# Fitting an antibody Fv to the NlpC/P60 domain of Listeria grayi p60

The site on the NlpC/P60 domain of the probable endopeptidase p60 from Listeria grayi posed a mixed chemical problem. Its loops placed aromatic rings among acidic groups, amides and exposed backbone, so a binder had to cover nonpolar surface while supplying partners for the polar atoms it buried.

Target sequence: SASFSALYAEAKKHLGKPYTWGARGPSTFDCSGFTSYVFNQVGLSLSGNSATQYANSTKISESQAQPGDLVFFNYGSGIAHVGIYIGGGQMIDAQDNGVSIDNIHGNGWGQYLVGFGRV

Starting Fv: VH: EVQLVESGGGLVQPGGSLRLSCAASGFTFSSFLMNWVRQAPGKGLEWVGQIWSKKSGYTTHYAESVKGRFTISRDDSKNSLYLQMNSLKTEDTAVYYCARLQNTPPYGSYWGQGTTVTVSS VL: DIVMTQTPLSLSVTPGQPASISCKSSQSLVYDGGRSPLNWVLQKPGQSPQRLIYEVSNRDSGVPDRFSGSGSGTDFTLKISRVEAEDVGVYYCMQSFLPRTFGQGTKLEIK

Predicted complex (target, then binder):
């Protein structure tokens, strides 16, 4: 299987790319489209929307989370956002301002954090 | 607290030009795409256009009704969004709102108080 | 451009009674996974617009739970389970594909 180094190298190629509802890459992404595309590019199977990705992942506590795990957010009506955890409390994710590196606890993200999933 | 304050509205004749400004505070302006939305007197809301952040190449998009006549720009060092309006028509008469219209909830959706543009001979 | 059509355009409601507003799009708003970038915005008298609901059914922070959104495809609904005096204003649906477009608005008044 691919290492986190390969996964993150692939993810970084897309920094700044626009967010587009329903987009699965490579030109634009939505949140789950980004995670699926990046995983698939390094030979790892990941499909579905954010809720499906959460449901199909092994649940991991924050203290046990490793770079390469998925990180999930619930805005009040179920899982609605997903990113790739990169360690140090940060994720790389496709959000309204494009593919970005975001602090999972900062800038208001923390109140929606549900947990982590290993694929 | 997020604040957006529009200015630069006024009375202008058809065919004229006007530049609107929006001063942003309370958030990292340079990280957000920004929008202009307008509301003609007694009418509903109409999206005018948007501009992406620097990391996304400052790309712009416009409603068909203003394309070619209006230009959105930003100055991240001044936390300011601009709308340059050229070749103004009477149907451009409206209150113009600066807006942060993010759908991702950590960032929220915020609107300024609006500035009034009247295009009249 | 995706046309958003609201019904009714005006609604007069006795306090404490429910209200329902329909929004129909000229083409499907479904994207991968069945989600839709459909929002509800309220403009109270003399105020700037403020979002109530994003992505069909998710309430923004501070929005009372008497507001709920539902729907899929081309048909969407905003419901207010018990209308209160502070709910008066004009309600707009908006879709966030490009170009973004709004419905015509529904004016809610207290009877």
């Amino acid at each position: 299987s691919a290492s986190f180094s390969a996964l993150y190298a692939e993810a970084k190629k897309h920094l700044g790319k626009p967010y587009t509802w329903g987009a699965r890459g490579p030109s634009t992404f939505d949140c789950s489209g980004f995670t699926s595309y990046v995983f698939n590019q390094v030979g790892l199977s990941l499909s579905g929307n954010s809720a499906t990705q959460y449901a199909n992942s092994t649940k991991i506590s924050e203290s046990q989370a490793q770079p390469g795990d998925l990180v999930f957010f619930n805005y009040g009506s179920g899982i609605a956002h997903v990113g790739i955890y990169i360690g140090g409390g940060q994720m790389i994710d496709a959000q309204d301002n494009g593919v970005s590196i975001d602090n999972i606890h900062g800038n208001g993200w923390g109140q929606y954090l549900v947990g982590f999933g290993r694929v | 607290e997020v604040q957006l304050v529009e200015s630069g509205g006024g009375l202008v004749q058809p065919g004229g030009s006007l530049r609107l400004s929006c001063a942003a505070s309370g958030f990292t302006f340079s990280s957000f795409l920004m929008n202009w939305v307008r509301q003609a007197p007694g009418k509903g809301l109409e999206w005018v256009g948007q501009i992406w952040s620097k990391k996304s190449g400052y790309t712009t998009h416009y409603a068909e009704s203003v394309k070619g006549r209006f230009t959105i720009s930003r100055d991240d060092s001044k936390n300011s969004l601009y709308l340059q309006m050229n070749s103004l028509k009477t149907e451009d008469t409206a209150v113009y709102y600066c807006a942060r219209l993010q759908n991702t909830p950590p960032y929220g959706s915020y609107w300024g108080q609006g500035t009034t543009v009247t295009v009249s001979s | 451009d995706i046309v958003m059509t609201q019904t009714p355009l005006s609604l007069s409601v006795t306090p404490g009674q429910p209200a329902s507003i329909s929004c129909k799009s000229s083409q499907s708003l479904v994207y991968d996974g069945g989600r839709s970038p459909l929002n509800w915005v309220l403009q109270k008298p003399g105020q700037s617009p403020q979002r109530l609901i994003y992505e069909v059914s998710n309430r923004d922070s501070g929005v009372p739970d008497r507001f709920s959104g539902s729907g899929s495809g081309t048909d969407f609904t905003l419901k207010i389970s018990r209308v209160e005096a502070e709910d008066v204003g004009v309600y707009y649906c908006m879709q966030s594909f490009l170009p973004r477009t709004f419905g015509q608005g529904t004016k809610l008044e207290i009877k």

Everything said here about structure and binding came from computational prediction, not measurement. HC and LC mark the binder's heavy and light chains, and numbering is sequential along each chain.

In the starting model, the third HC loop lay across target Q95, D96, N97 and W109. HC W52 rested against target P18, Y19 and N97, while several LC side chains surrounded target W21.

## Trial 1: HC P106Y

HC P106Y improved predicted binding. The proline, in the third HC loop, had touched target G108 and W109. Tyrosine kept the W109 contact and reached target Q95 in place of G108, suggesting that its larger ring bridged this surface better in this setting. The substitution was carried forward.

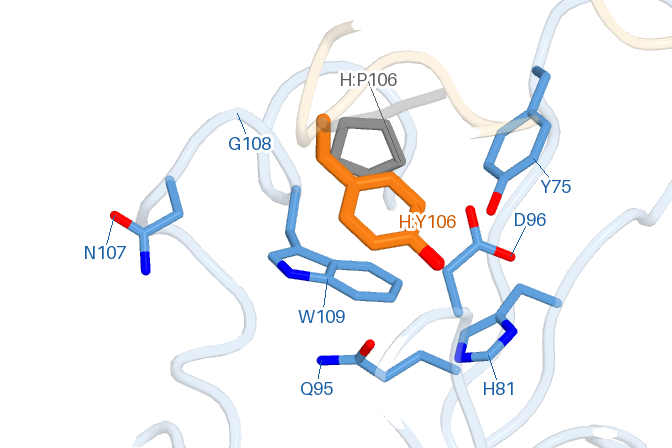
HC P106Y near target Q95, G108 and W109, with the old side chain gray, the new one orange and target residues blue. In every panel, a dashed line is a polar contact in that particular model; the discussion ignores those that don't recur across predictions.

## Trial 2: HC W52N with LC Y31L, D32S and S96L

Combining HC W52N with LC Y31L, D32S and S96L greatly reduced predicted binding. Beforehand, HC W52 had covered target P18, Y19 and N97, LC Y31 had leaned on target W21, and LC S96 had grazed it. LC D32 had hydrogen-bonded to target S32 and S50, though close to the like charge of target D30.

The variant could not be placed reliably on the target. Losing aromatic surface on both chains was a plausible cause, but no substitution was isolated, and none was kept.

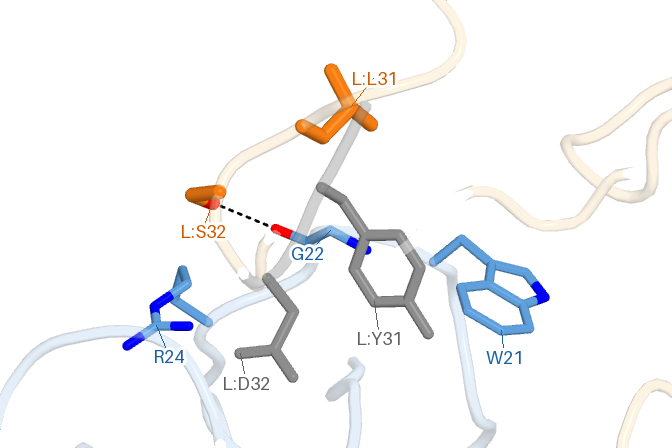
LC D32S and Y31L near target W21, G22 and R24, with the old binder overlaid on the new pose.

## Trial 3: HC Q102R and P105I with LC Y31K and E55W

With HC Q102R and P105I and LC Y31K and E55W, predicted binding was sharply reduced. HC P105 had sat against target Y75 and Y112, and LC Y31 against target W21. HC Q102 had only brushed target D96 and N97, as LC E55 had target Y75.

No trustworthy arrangement emerged, so the effects of added positive charge and altered packing could not be separated. The set was dropped.

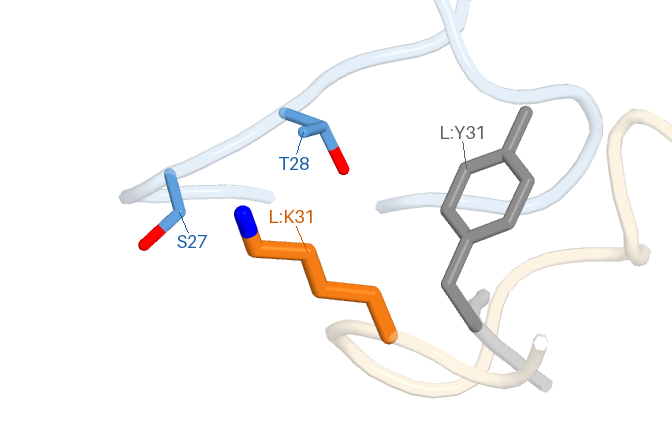
LC Y31K near target S27 and T28, with the old binder overlaid on the new pose.

## Trial 4: HC Q102Y

The single substitution HC Q102Y improved predicted binding. Where glutamine in the third HC loop had scarcely reached target D96 and N97, tyrosine lay against both and hydrogen-bonded to N97. A broad ring with a polar tip apparently suited this polar turn.

Contacts around target N97 also shifted, with HC S31 and Y107 engaging it as HC F32 lost its packing and HC L33 its backbone hydrogen bond. This became the best design so far.

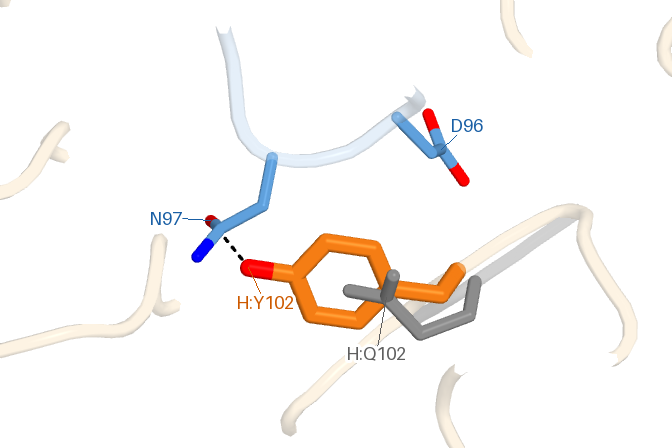
HC Q102Y beside target D96 and N97.

## Trial 5: HC T104F and Y106H

Pairing HC T104F with Y106H reduced predicted binding by a large margin. HC T104 had contacted target D96, and HC Y106 now lay against target D102 and W109. The new contacts were too uncertain to read. A bulky nonpolar ring may have fitted poorly beside the acidic target D96, but the histidine could also have contributed. Neither was retained.

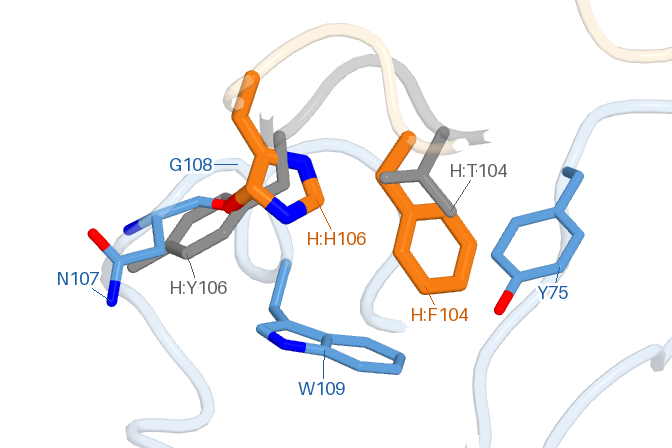
HC Y106H and T104F near target Y75, N107 and W109, with the old binder overlaid on the new pose.

## Trial 6: HC Y106P and Y107E

HC Y106P and Y107E together greatly reduced predicted binding. HC Y106 had touched target D102 and W109, while HC Y107 had covered target Q95 and N97 and hydrogen-bonded to Q95. The pair removed adjacent rings and added a negative charge near an acidic patch. With no dependable model of the complex, either change could have been responsible, and both were set aside.

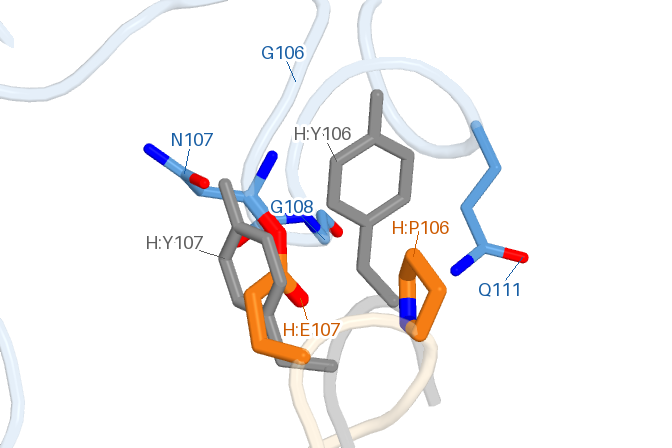
HC Y107E and Y106P near target N107, G108 and Q111, with the old binder overlaid on the new pose.

## Trial 7: HC Y106P

On its own, HC Y106P reduced predicted binding. Proline still met target W109 but lacked tyrosine's contact with target D102. Elsewhere, HC K55 gained a hydrogen bond to target S100 and LC R35 lost one to the backbone of target A80.

Tyrosine's reach seemed useful in this background, and it stayed. The loss was milder than in trial 6, which suggested that the glutamate had added to the damage there.

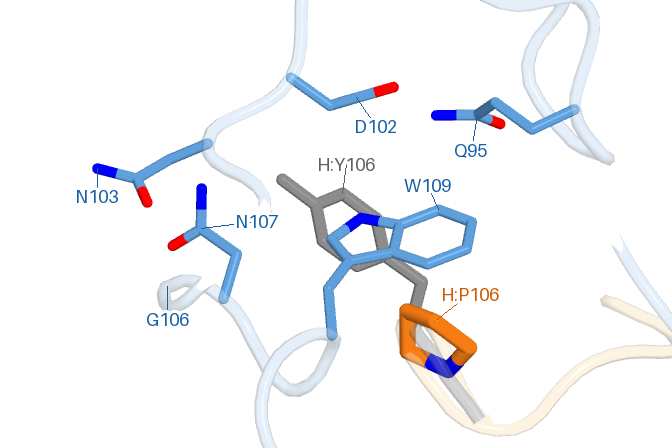
HC Y106P near target Q95, D102 and W109.

## Trial 8: LC S36G and F97Q

With LC S36G and F97Q, predicted binding improved. In the first LC loop, serine had made no steady contact, and glycine lightly touched target W21. In the third, phenylalanine had pressed on target W21, whereas glutamine only skimmed target T20 and W21.

These faint contacts did not explain the gain. The Fv may have settled differently, since LC E55 now met target W21, LC Y54 met target Y75 and HC Y106 met target G108. Both substitutions were carried forward, their separate shares unknown.

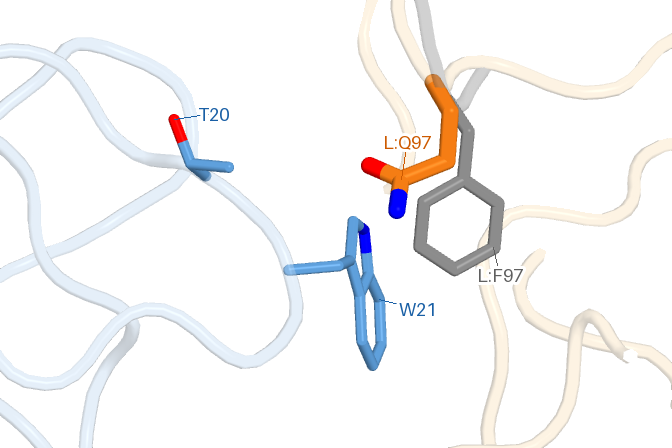
LC F97Q beside target T20 and W21.

## Trial 9: HC Y107E

HC Y107E alone severely reduced predicted binding. It removed the ring that had lain on target Q95 and N97, along with its hydrogen bond to Q95, and left the binder without a well-defined placement. Repulsion from target D96 and D102, or the cost of burying a carboxylate, offered a plausible explanation. The trial 8 variant remained the best design so far.

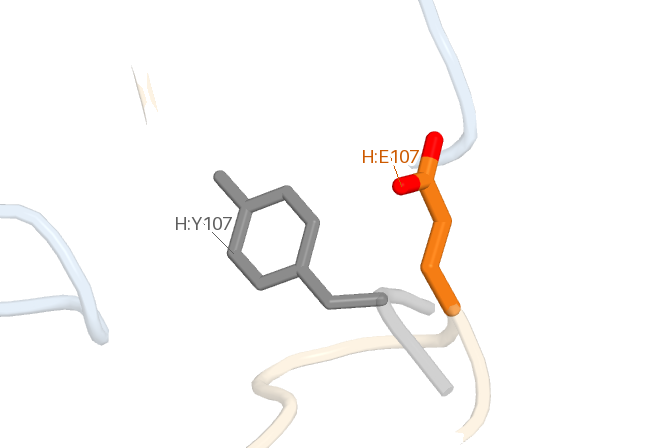
HC Y107E, with the old binder overlaid on the new pose and no target residue close enough to be drawn.

## Trial 10: HC Y106P

HC Y106P, made now alongside LC G36 and Q97, improved predicted binding. Tyrosine had contacted target G108 and W109, but proline lay against target Y112. Neighbouring HC Y107 left target N97 and took up packing and a hydrogen bond with target W109.

Only the LC pair distinguished this variant from that of trial 7. Those substitutions may have allowed a loop position in which proline found a new partner while target W109 stayed covered. The proline was kept.

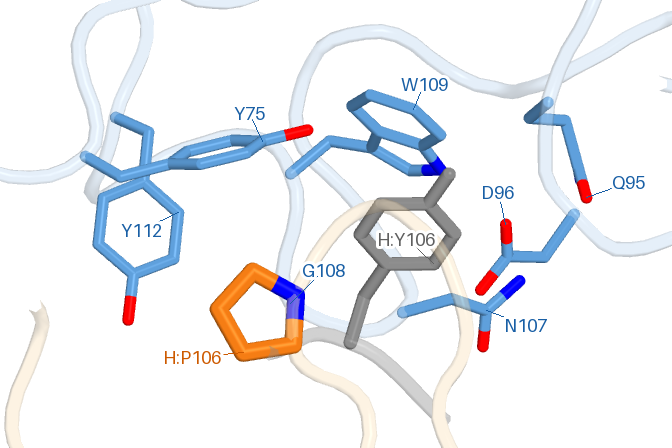
HC Y106P near target G108, W109 and Y112.

## Trial 11: HC S31D, W52Y and Y107N with LC G33Y

Introducing HC S31D, W52Y and Y107N with LC G33Y improved predicted binding. In the first HC loop, S31 had grazed target N97, whereas aspartate touched and hydrogen-bonded to target N107. In the second, HC Y52 preserved tryptophan's packing against target P18 and N97, added target G98 and hydrogen-bonded to the backbone of target Y19.

HC Y107N exchanged tyrosine's contacts with target N107 and W109 for a hydrogen bond to the backbone of target N107, so a ring was not essential there. LC Y33 covered target N49 and A51, where glycine had hardly reached N49. Better pairing of polar groups and wider coverage may both have helped. The whole set was adopted, though no member could be credited alone.

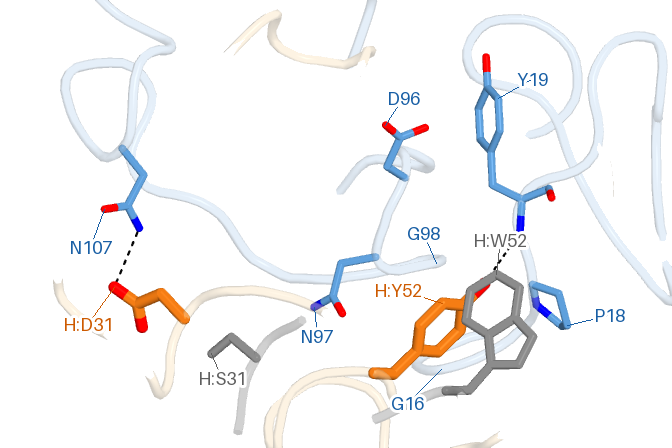
HC W52Y and S31D near target P18, Y19, N97, G98 and N107.

## Trial 12: HC F32Y and N103S

HC F32Y with N103S left predicted binding essentially unchanged. Tyrosine kept phenylalanine's contact with target N107 and added a hydrogen bond, but HC D31 lost its own bond to that residue. HC S103 made only glancing contact with target D96, without the backbone hydrogen bond formed by HC N103. Gains and losses may have cancelled, and the pair was not kept.

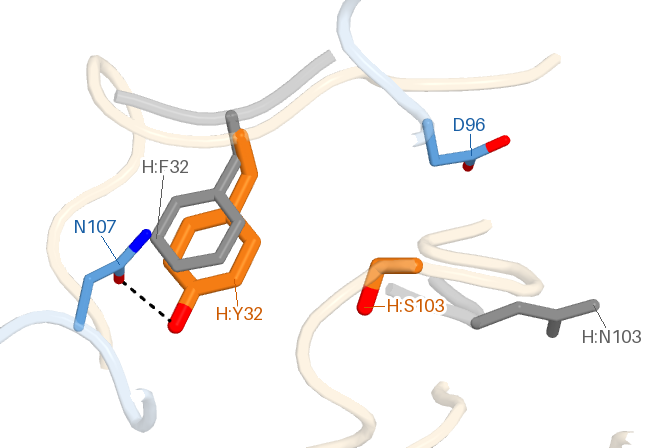
HC F32Y and N103S near target D96 and N107.

## Trial 13: LC P37L

After LC P37L, in the first LC loop, predicted binding was reduced. Both side chains rested on target W21, but their surroundings differed. LC Y33 gained hydrogen bonds to target Y19 and W21, while LC R35 lost its bond to the backbone of target A80, LC D32 left target N49 and LC E55 left target W21. Proline's rigidity may have held the loop in a more useful shape, and it was retained.

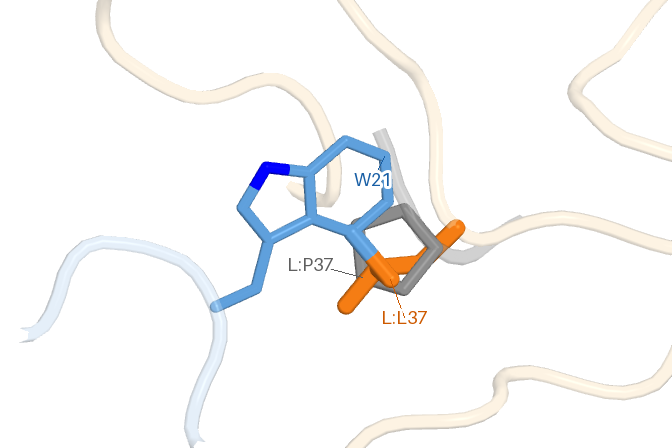
LC P37L beside target W21.

## Trial 14: HC F32Y

With HC F32Y alone, predicted binding was about the same. Either ring lay against target N107, and this time the hydroxyl made no hydrogen bond to the target. HC S56 gained bonds to target V99 and S100, while HC K55 and T104 lost bonds to the backbones of target I101 and D96, respectively. The hydroxyl appeared to offer no net benefit and was not adopted.

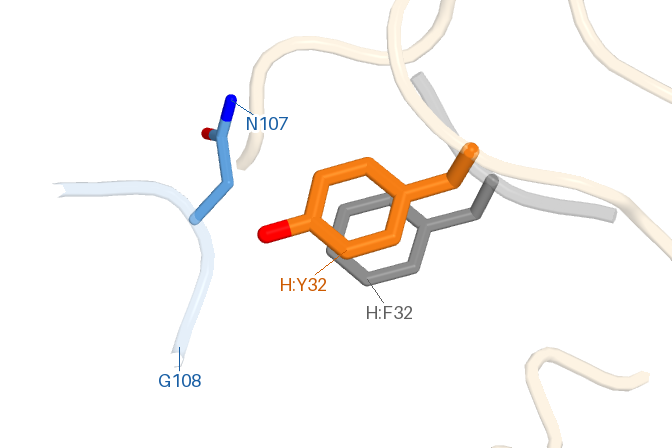
HC F32Y beside target N107 and G108.

## The resulting design and what the target favored

The best design overall came from trial 11, with predicted binding greatly improved over the start and a confidently modelled interface. It carried HC S31D, W52Y, Q102Y and Y107N, and LC G33Y, S36G and F97Q.

Final Fv: VH: EVQLVESGGGLVQPGGSLRLSCAASGFTFSDFLMNWVRQAPGKGLEWVGQIYSKKSGYTTHYAESVKGRFTISRDDSKNSLYLQMNSLKTEDTAVYYCARLYNTPPNGSYWGQGTTVTVSS VL: DIVMTQTPLSLSVTPGQPASISCKSSQSLVYDYGRGPLNWVLQKPGQSPQRLIYEVSNRDSGVPDRFSGSGSGTDFTLKISRVEAEDVGVYYCMQSQLPRTFGQGTKLEIK

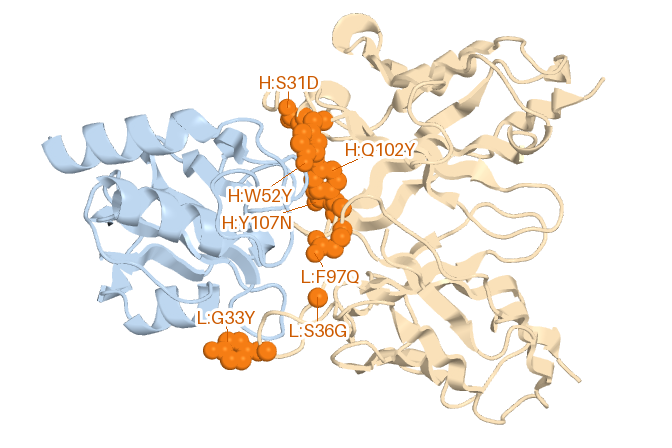
The whole final complex, with the target pale blue, the binder pale orange and side chains that differ from the start as orange spheres.

The predictions favored close packing combined with uncharged hydrogen-bonding groups around target D96 and N97. Tyrosine at HC 102 had the most direct support, accompanied by HC T104 and the backbone of HC N103 on the aspartate, and by HC Y52, S53 and S56 on the asparagine. Compact prolines at HC 105 and 106 covered target Y75, W109 and Y112, although the choice between proline and tyrosine at HC 106 depended on the rest of the binder. Target N107 took polar partners at HC 31 and 107, and either phenylalanine or tyrosine at HC 32.

On the LC side, the models favored enclosing target W21 with LC Y31, R35, P37, E55 and Q97, with glycine at LC 36 and tyrosine at LC 33 extending toward target N49 and A51. The support for the LC substitutions came only from combinations.

The predictions argued most directly against glutamate at HC 107 and leucine at LC 37. They also disfavored sets that removed the rings at HC 52 or LC 31, or placed phenylalanine at HC 104, though those changes were never tested singly.